# Shaping an antibody against GlmS

The target is glutamine--fructose-6-phosphate aminotransferase (GlmS) from Sulfurisphaera tokodaii, possibly just one domain of it.

Target sequence: VIEEIKNAERVIVIGAGTSYHAGLYFSIELNRLGINSLPVIASEYYNVRSKKGDLVFAISQSGETIDVLQGIRMMRNSGAKIISLTNVIESAIARESDYKIYMRAGPEIGVAATKTFTTQLASILFILSVLKKENLKKMEK

The site combines small polar side chains, the acids E44 and D67, the base R73, and hydrophobic surfaces at I41, Y46 and I66. The binder is an antibody Fv, numbered sequentially along each chain.

Starting design: VH: QLQLQESGPGLVKPSETLTLTCTVSGGSISSRSYYWVWIRQPPGKGLEWIGYISYSGRTYYNPSLKSRVTVSVDTSKNQFSLKLNSVAATDTALYYCARTFYGDLGSAFDIWGQGTLVTVSS VL: QSALTQPASVSGSPGQSITISCTGTSSDVGSYNLVSWYQQHPGKAPELMIYKVSNRPSGVSDRFSGSKSGNTASLTISGLQAEDEADYYCSSYTSDYTWVFGGGTKLTVL

Computed backbone of the complex, before any changes:
Amino acid sequence: VIEEIKNAERVIVIGAGTSYHAGLYFSIELNRLGINSLPVIASEYYNVRSKKGDLVFAISQSGETIDVLQGIRMMRNSGAKIISLTNVIESAIARESDYKIYMRAGPEIGVAATKTFTTQLASILFILSVLKKENLKKMEK
Amino acid sequence: QLQLQESGPGLVKPSETLTLTCTVSGGSISSRSYYWVWIRQPPGKGLEWIGYISYSGRTYYNPSLKSRVTVSVDTSKNQFSLKLNSVAATDTALYYCARTFYGDLGSAFDIWGQGTLVTVSS
Amino acid sequence: QSALTQPASVSGSPGQSITISCTGTSSDVGSYNLVSWYQQHPGKAPELMIYKVSNRPSGVSDRFSGSKSGNTASLTISGLQAEDEADYYCSSYTSDYTWVFGGGTKLTVL
């Protein structure tokens, strides 16, 4: 997954609602690391023209967010590779992704999806920390 | 409180076009969180999904009706509409408009109108 | 698209549990966790009871629960009450980007 992000011509980050906001943060930090990135609101996926060399990072806790699913299908048909960040093994979005990252959240206990957003951010921060560490390692030499 | 209200004729002659309008109140039809849906129920029978439209005009239709149906949105009036061409007696039904929510927590028809009965008769 | 298959009717006594099945195919119920259940009392619009297989919207009693195994989804109502007497419909997303409903189940409370 880290190598795919580093080697992508562009990282398209797609999500709906709070997942879009997590993706926006990720995209901003990727750009700060020199990785070309575009945040996309899932319901507006049709405004984005993807191509071979693009990597799509799809954020959906349930793995069943319809606009995300439709967006990744369109972008995959245009040659992009798909990484999913979801909490449900064998969800539709996970099954249709080339690479899968599963969030390790505890069960939702009748509370709004607060744990889901925090878990998405934690996963994103971990990925960013690995990417930042790789940058520092290269500079030391 | 978001509410949906169907309006239109109660009687339509065979081969004519049925036009129904759903008025959204207490919320915006332009919300990017929701899609807008038509569903019907023939008297004494079950529910049949007709189609939906997004805030931006993207549509999906039931394949069995696709050749005859058009759903549209008018954001200035906060309304969406159904046109069903070439109606027959089998199109007699209670017609509902509904909202489908989406995102990580939802994808279902969570708010429904009261329904409006349309009878196709000569 | 094939309609989802539900039993035409089920019945139970107050306080008992009942289960309503909804059988689809690998192209709908089997492929997506986007099954929902609706309760419809006579003369009224349907009301959402369960979405995404097992989630309850705010205000729906915890006596209602949902599950899925393979191509079959199930709605379970525990502690059956007289007001549970209604028609129940399942719905599922499909691989053709559409939605389908089951034929409906009439629940009678004896």

All structures and binding changes here are computed predictions, not experimental observations. Each variant is built on the best design so far, the incumbent, and compared with it.

## 1. Heavy-chain Y52H and Y102W

These tyrosines lie in CDR-H2 and CDR-H3. The starting design has no reliable placement on the target, so their partners are unknown. Would histidine and tryptophan make a stronger or a weaker candidate?

Result: Neither; the prediction is equally poor. The variant also fails to settle on the target.

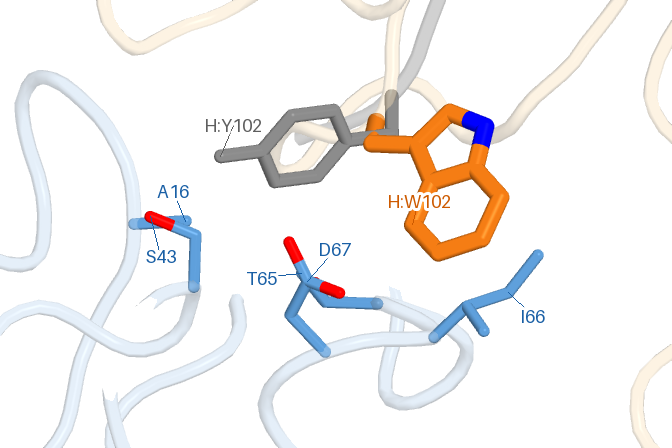
Heavy-chain Y102W, with the old side chain gray, the new one orange, and target residues including T65, I66 and D67 blue. Dashes in these pictures mark polar contacts in a single prediction; a bond that most other predictions lack is treated as absent in the text.

## 2. Heavy-chain D104N

This edit neutralizes a CDR-H3 aspartate whose contacts are likewise unknown. Where does the variant stand?

Result: Level with the incumbent, by prediction. With placement still uncertain, we learn little about this charge.

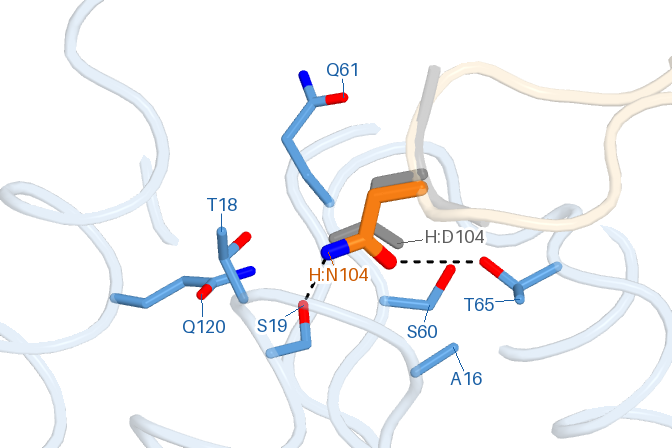
Heavy-chain D104N, with target residues including S19, T65 and Q120.

## 3. Heavy-chain S54Y

A small CDR-H2 serine, with no assignable partner, becomes tyrosine. Gain, loss or no change?

Result: A large predicted gain, and the variant becomes the incumbent. Heavy-chain Y54 lies against target S43 and E44 and hydrogen-bonds to both. Its broad ring and far-reaching hydroxyl probably supply an anchor that serine cannot.

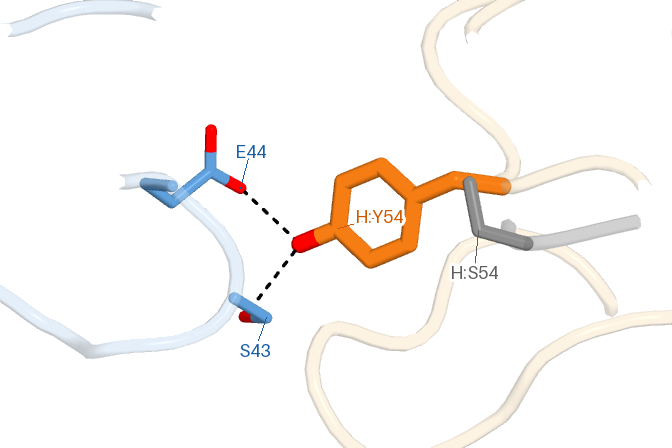
Heavy-chain S54Y, with target S43 and E44.

## 4. Heavy-chain Y52H, light-chain S95D and D96S

Heavy-chain Y52 grazes target Q70. In CDR-L3, light-chain S95 brushes target R73, while light-chain D96 has no stable partner. Do these edits improve the binder?

Result: It appears not; predicted binding worsens greatly. Light-chain D95 forms a salt bridge with target R73, and the other new residues make no lasting contact. However, heavy-chain Y54 loses target E44, and heavy-chain R32 loses its backbone bond to target S43. Disturbing that anchor may outweigh the new charge pair.

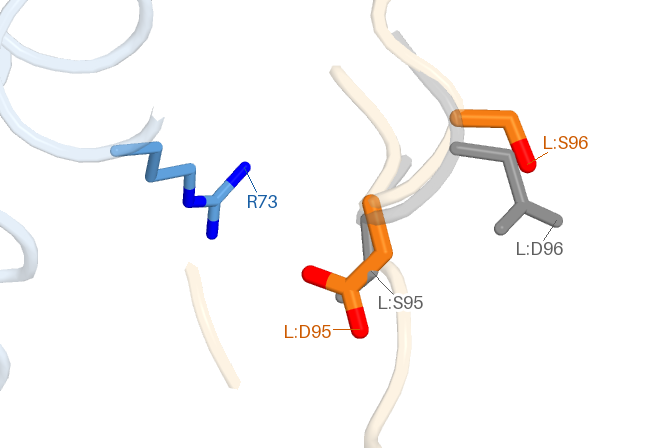
Light-chain S95D and D96S, with target R73.

## 5. Light-chain T94A and D96S

Neither original CDR-L3 residue holds the target steadily. What happens to binding if we shrink both?

Result: It is predicted to weaken. Light-chain A94 stays unengaged, and light-chain S96 skims target Q70. Contacts shift elsewhere, with heavy-chain R32 and Y60 losing hydrogen bonds while others form. The cost may be indirect, and neither edit can be singled out.

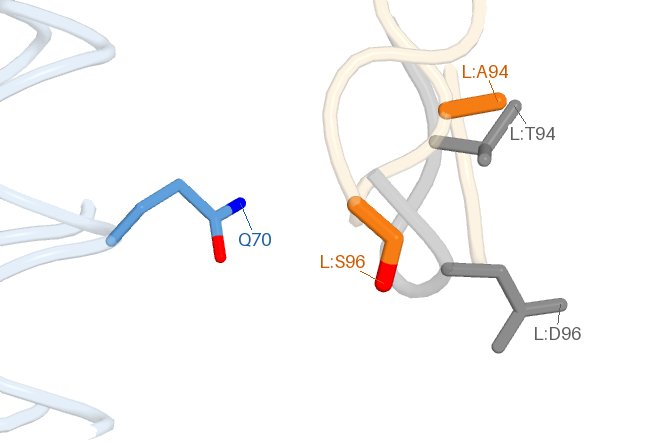
Light-chain T94A and D96S, with target Q70.

## 6. Heavy-chain S33T, light-chain S95G

Heavy-chain S33, in CDR-H1, has no regular partner, and light-chain S95 only brushes target R73. Is this variant a stronger or a weaker candidate?

Result: Weaker, the prediction suggests. The threonine finds no partner, and the glycine grazes target Q70 and R73. Heavy-chain Y60 loses its bonds to target Y45 and Y46, while heavy-chain S56 and R58 gain bonds to the latter. This exchange does not clearly explain the decline.

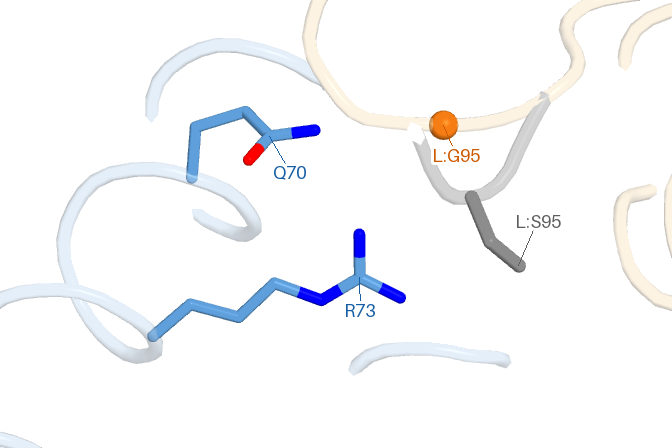
Light-chain S95G, with target Q70 and R73.

## 7. Heavy-chain R32Y, S33T and S56R, light-chain T94A

Heavy-chain R32, in CDR-H1, rests against target I41, forms a salt bridge with target E44, and bonds through its backbone to target S43. The other three residues lack steady contacts. Where does this variant stand?

Result: Ahead in predicted binding, so all four edits enter the incumbent. Heavy-chain Y32 keeps the packing and backbone bond, while heavy-chain R56, in CDR-H2, takes over the salt bridge. Heavy-chain T33 grazes target G17, and light-chain A94 remains unengaged.

Dividing packing and charge pairing between two residues may help, though no edit is isolated. Heavy-chain Y60 loses its bonds here too, so they seem dispensable.

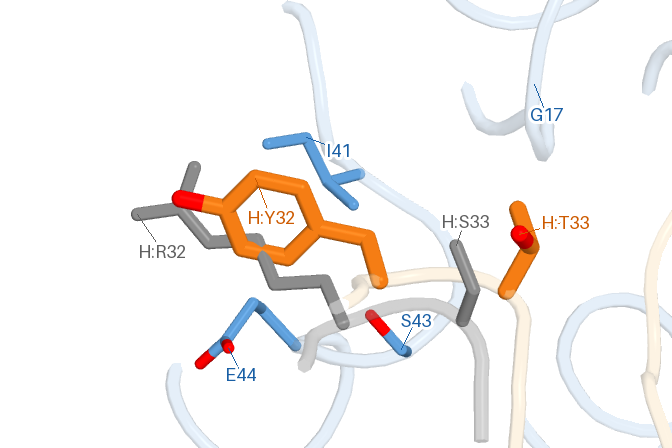
Heavy-chain R32Y and S33T, with target G17, I41, S43 and E44.

## 8. Heavy-chain Y52H, light-chain S95G and D96S

Heavy-chain Y52 now has no stable contact, light-chain S95 hydrogen-bonds to target R73, and light-chain D96 skims target Q70. Gain, loss or no change?

Result: Essentially no predicted change, and the incumbent stays. The histidine is unengaged and the new serine still skims target Q70. Glycine gives up the bond to target R73, which apparently contributes little.

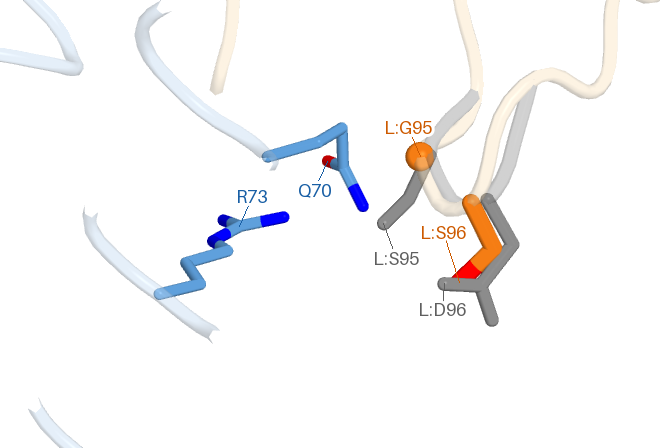
Light-chain S95G and D96S, with target Q70 and R73.

## 9. Heavy-chain Y52H and D104E, light-chain S95G and D96S

Take those same three edits and also lengthen heavy-chain D104, which hydrogen-bonds to target S19, Q61, S62, T65 and Q120. Is the binder improved?

Result: It appears not; computed binding worsens. The other edited residues make glancing contacts at most. Heavy-chain E104 keeps the bonds to target S19 and Q61 but loses the rest, suggesting that the longer acid fits less well in this combination.

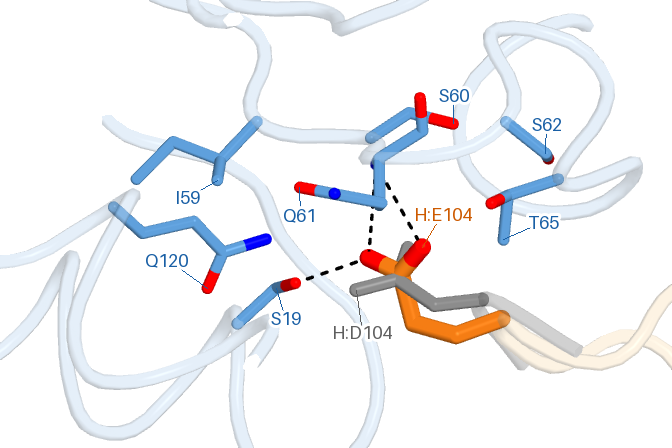
Heavy-chain D104E, with target residues including S19, Q61, S62, T65 and Q120.

## 10. Light-chain D96S

The aspartate makes only glancing contact with target Q70. What happens if we replace it alone?

Result: Very little, by prediction, so the edit is not kept. Serine makes the same faint contact, suggesting that this incumbent does not need the charge.

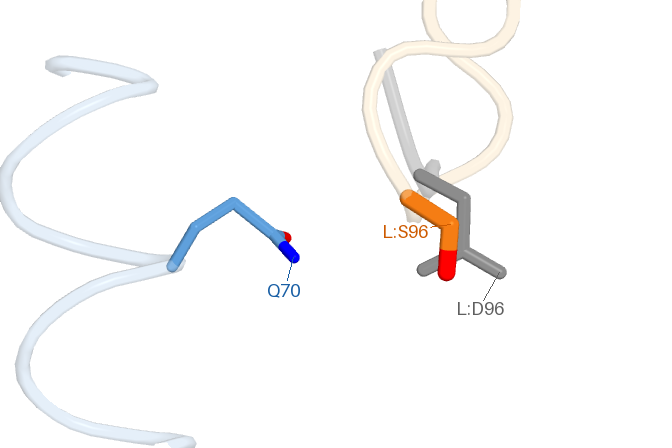
Light-chain D96S, with target Q70.

## 11. Heavy-chain D104E

Now the only edit lengthens the acid held among target S19, T65 and Q120. Stronger candidate or weaker?

Result: Neither; it is modelled as about equivalent, and the incumbent stands. Glutamate retains bonds only to target S19 and the backbone of target Q61. A new bond from heavy-chain R58 to target Y46 may compensate.

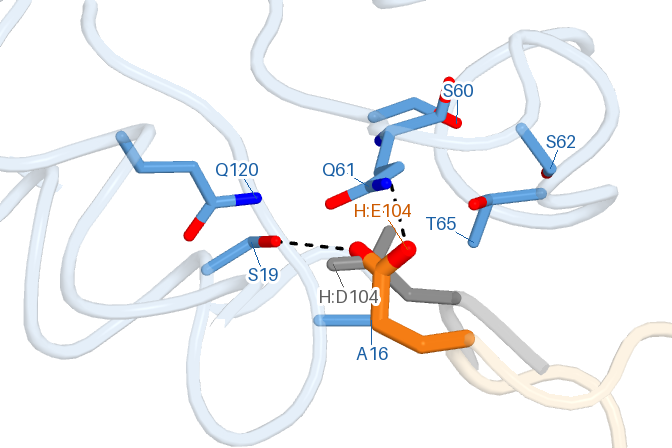
Heavy-chain D104E, with target residues including A16, S19, Q61 and T65.

## 12. Heavy-chain F101D and D104E, light-chain S95G

Heavy-chain F101, in CDR-H3, has no lasting target contact. Heavy-chain D104 occupies its polar pocket, and light-chain S95 bonds to target R73. Where does changing all three leave us?

Result: Ahead, by prediction, and this becomes the incumbent. Heavy-chain E104 now bonds to target S19, T65, Q120 and the Q61 backbone. Heavy-chain D101 has no steady partner, and light-chain G95 brushes target R73.

The new aspartate might reshape the loop so that glutamate seats better, but it is not tested alone, so the credit belongs to the combination.

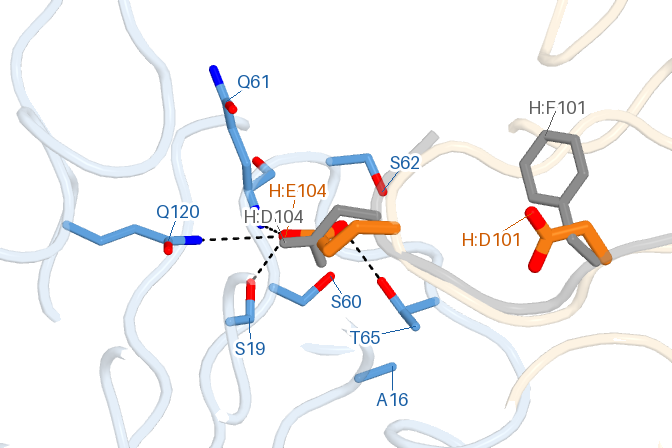
Heavy-chain F101D and D104E, with target residues including S19, Q61, T65 and Q120.

## 13. Heavy-chain Y32T and Y102L

Heavy-chain Y32 lies against target I41 and E44, and heavy-chain Y102 against target I66. Gain, loss or no change from removing both rings?

Result: No appreciable predicted change, so the incumbent remains. Threonine keeps the contact with target I41 and the backbone bond to target S43. Leucine still covers target I66 and adds a backbone bond to target D67. Neither ring seems essential when its replacement can still pack.

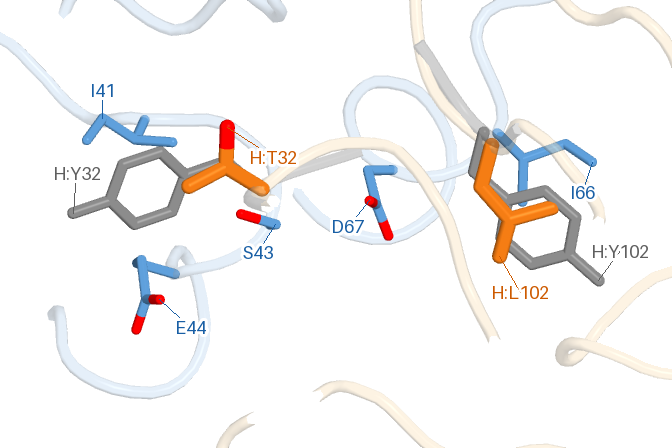
Heavy-chain Y32T and Y102L, with target I41, S43, E44, I66 and D67.

## 14. Heavy-chain E104Q

The glutamate bonded to target S19, Q61, T65 and Q120 becomes a neutral amide of similar size. What happens to binding?

Result: It is predicted to weaken. Glutamine holds no stable target contact, and light-chain W99 loses its packing against target I66. The pocket's hydrogen-bond donors probably prefer a carboxylate, whose charged oxygens are both acceptors.

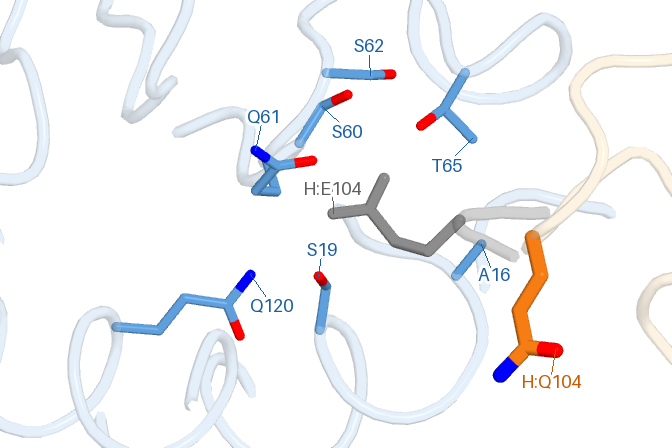
Heavy-chain E104Q, with target residues including S19, Q61, T65 and Q120.

## What the target wants

The best design is variant 12, predicted to bind far better than the start, with a confidently modelled interface. It carries heavy-chain R32Y, S33T, S54Y, S56R, F101D and D104E, plus light-chain T94A and S95G.

Final design: VH: QLQLQESGPGLVKPSETLTLTCTVSGGSISSYTYYWVWIRQPPGKGLEWIGYIYYRGRTYYNPSLKSRVTVSVDTSKNQFSLKLNSVAATDTALYYCARTDYGELGSAFDIWGQGTLVTVSS VL: QSALTQPASVSGSPGQSITISCTGTSSDVGSYNLVSWYQQHPGKAPELMIYKVSNRPSGVSDRFSGSKSGNTASLTISGLQAEDEADYYCSSYAGDYTWVFGGGTKLTVL

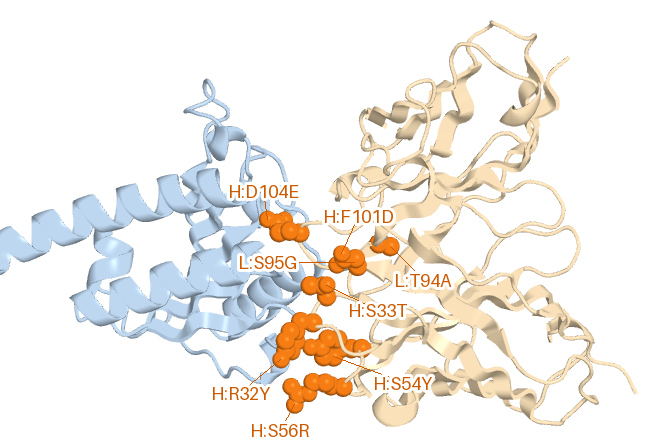
The final complex, with the target pale blue, the binder pale orange, and side chains that differ from the start as orange spheres.

Around target S43 and E44, the predictions favor tyrosine at heavy-chain 54, the clearest single gain. They also support an arginine within reach of target E44, here heavy-chain R56, and a side chain at heavy-chain 32 that packs against target I41.

The pocket of target S19, T65 and Q120 favors an acid at heavy-chain 104, with the preferred length depending on accompanying edits.

Target I66 is covered by hydrophobic side chains: tyrosine or leucine at heavy-chain 102, and light-chain L34, Y93, Y97 and W99. Heavy-chain Y35 and light-chain Y97 hydrogen-bond to neighboring target D67. Among these, only heavy-chain 102 is tested by editing.

The predictions argue against neutralizing heavy-chain 104, or gaining a salt bridge to target R73 at the expense of the anchor on target E44. They also discourage assuming that separately harmless edits stay harmless together.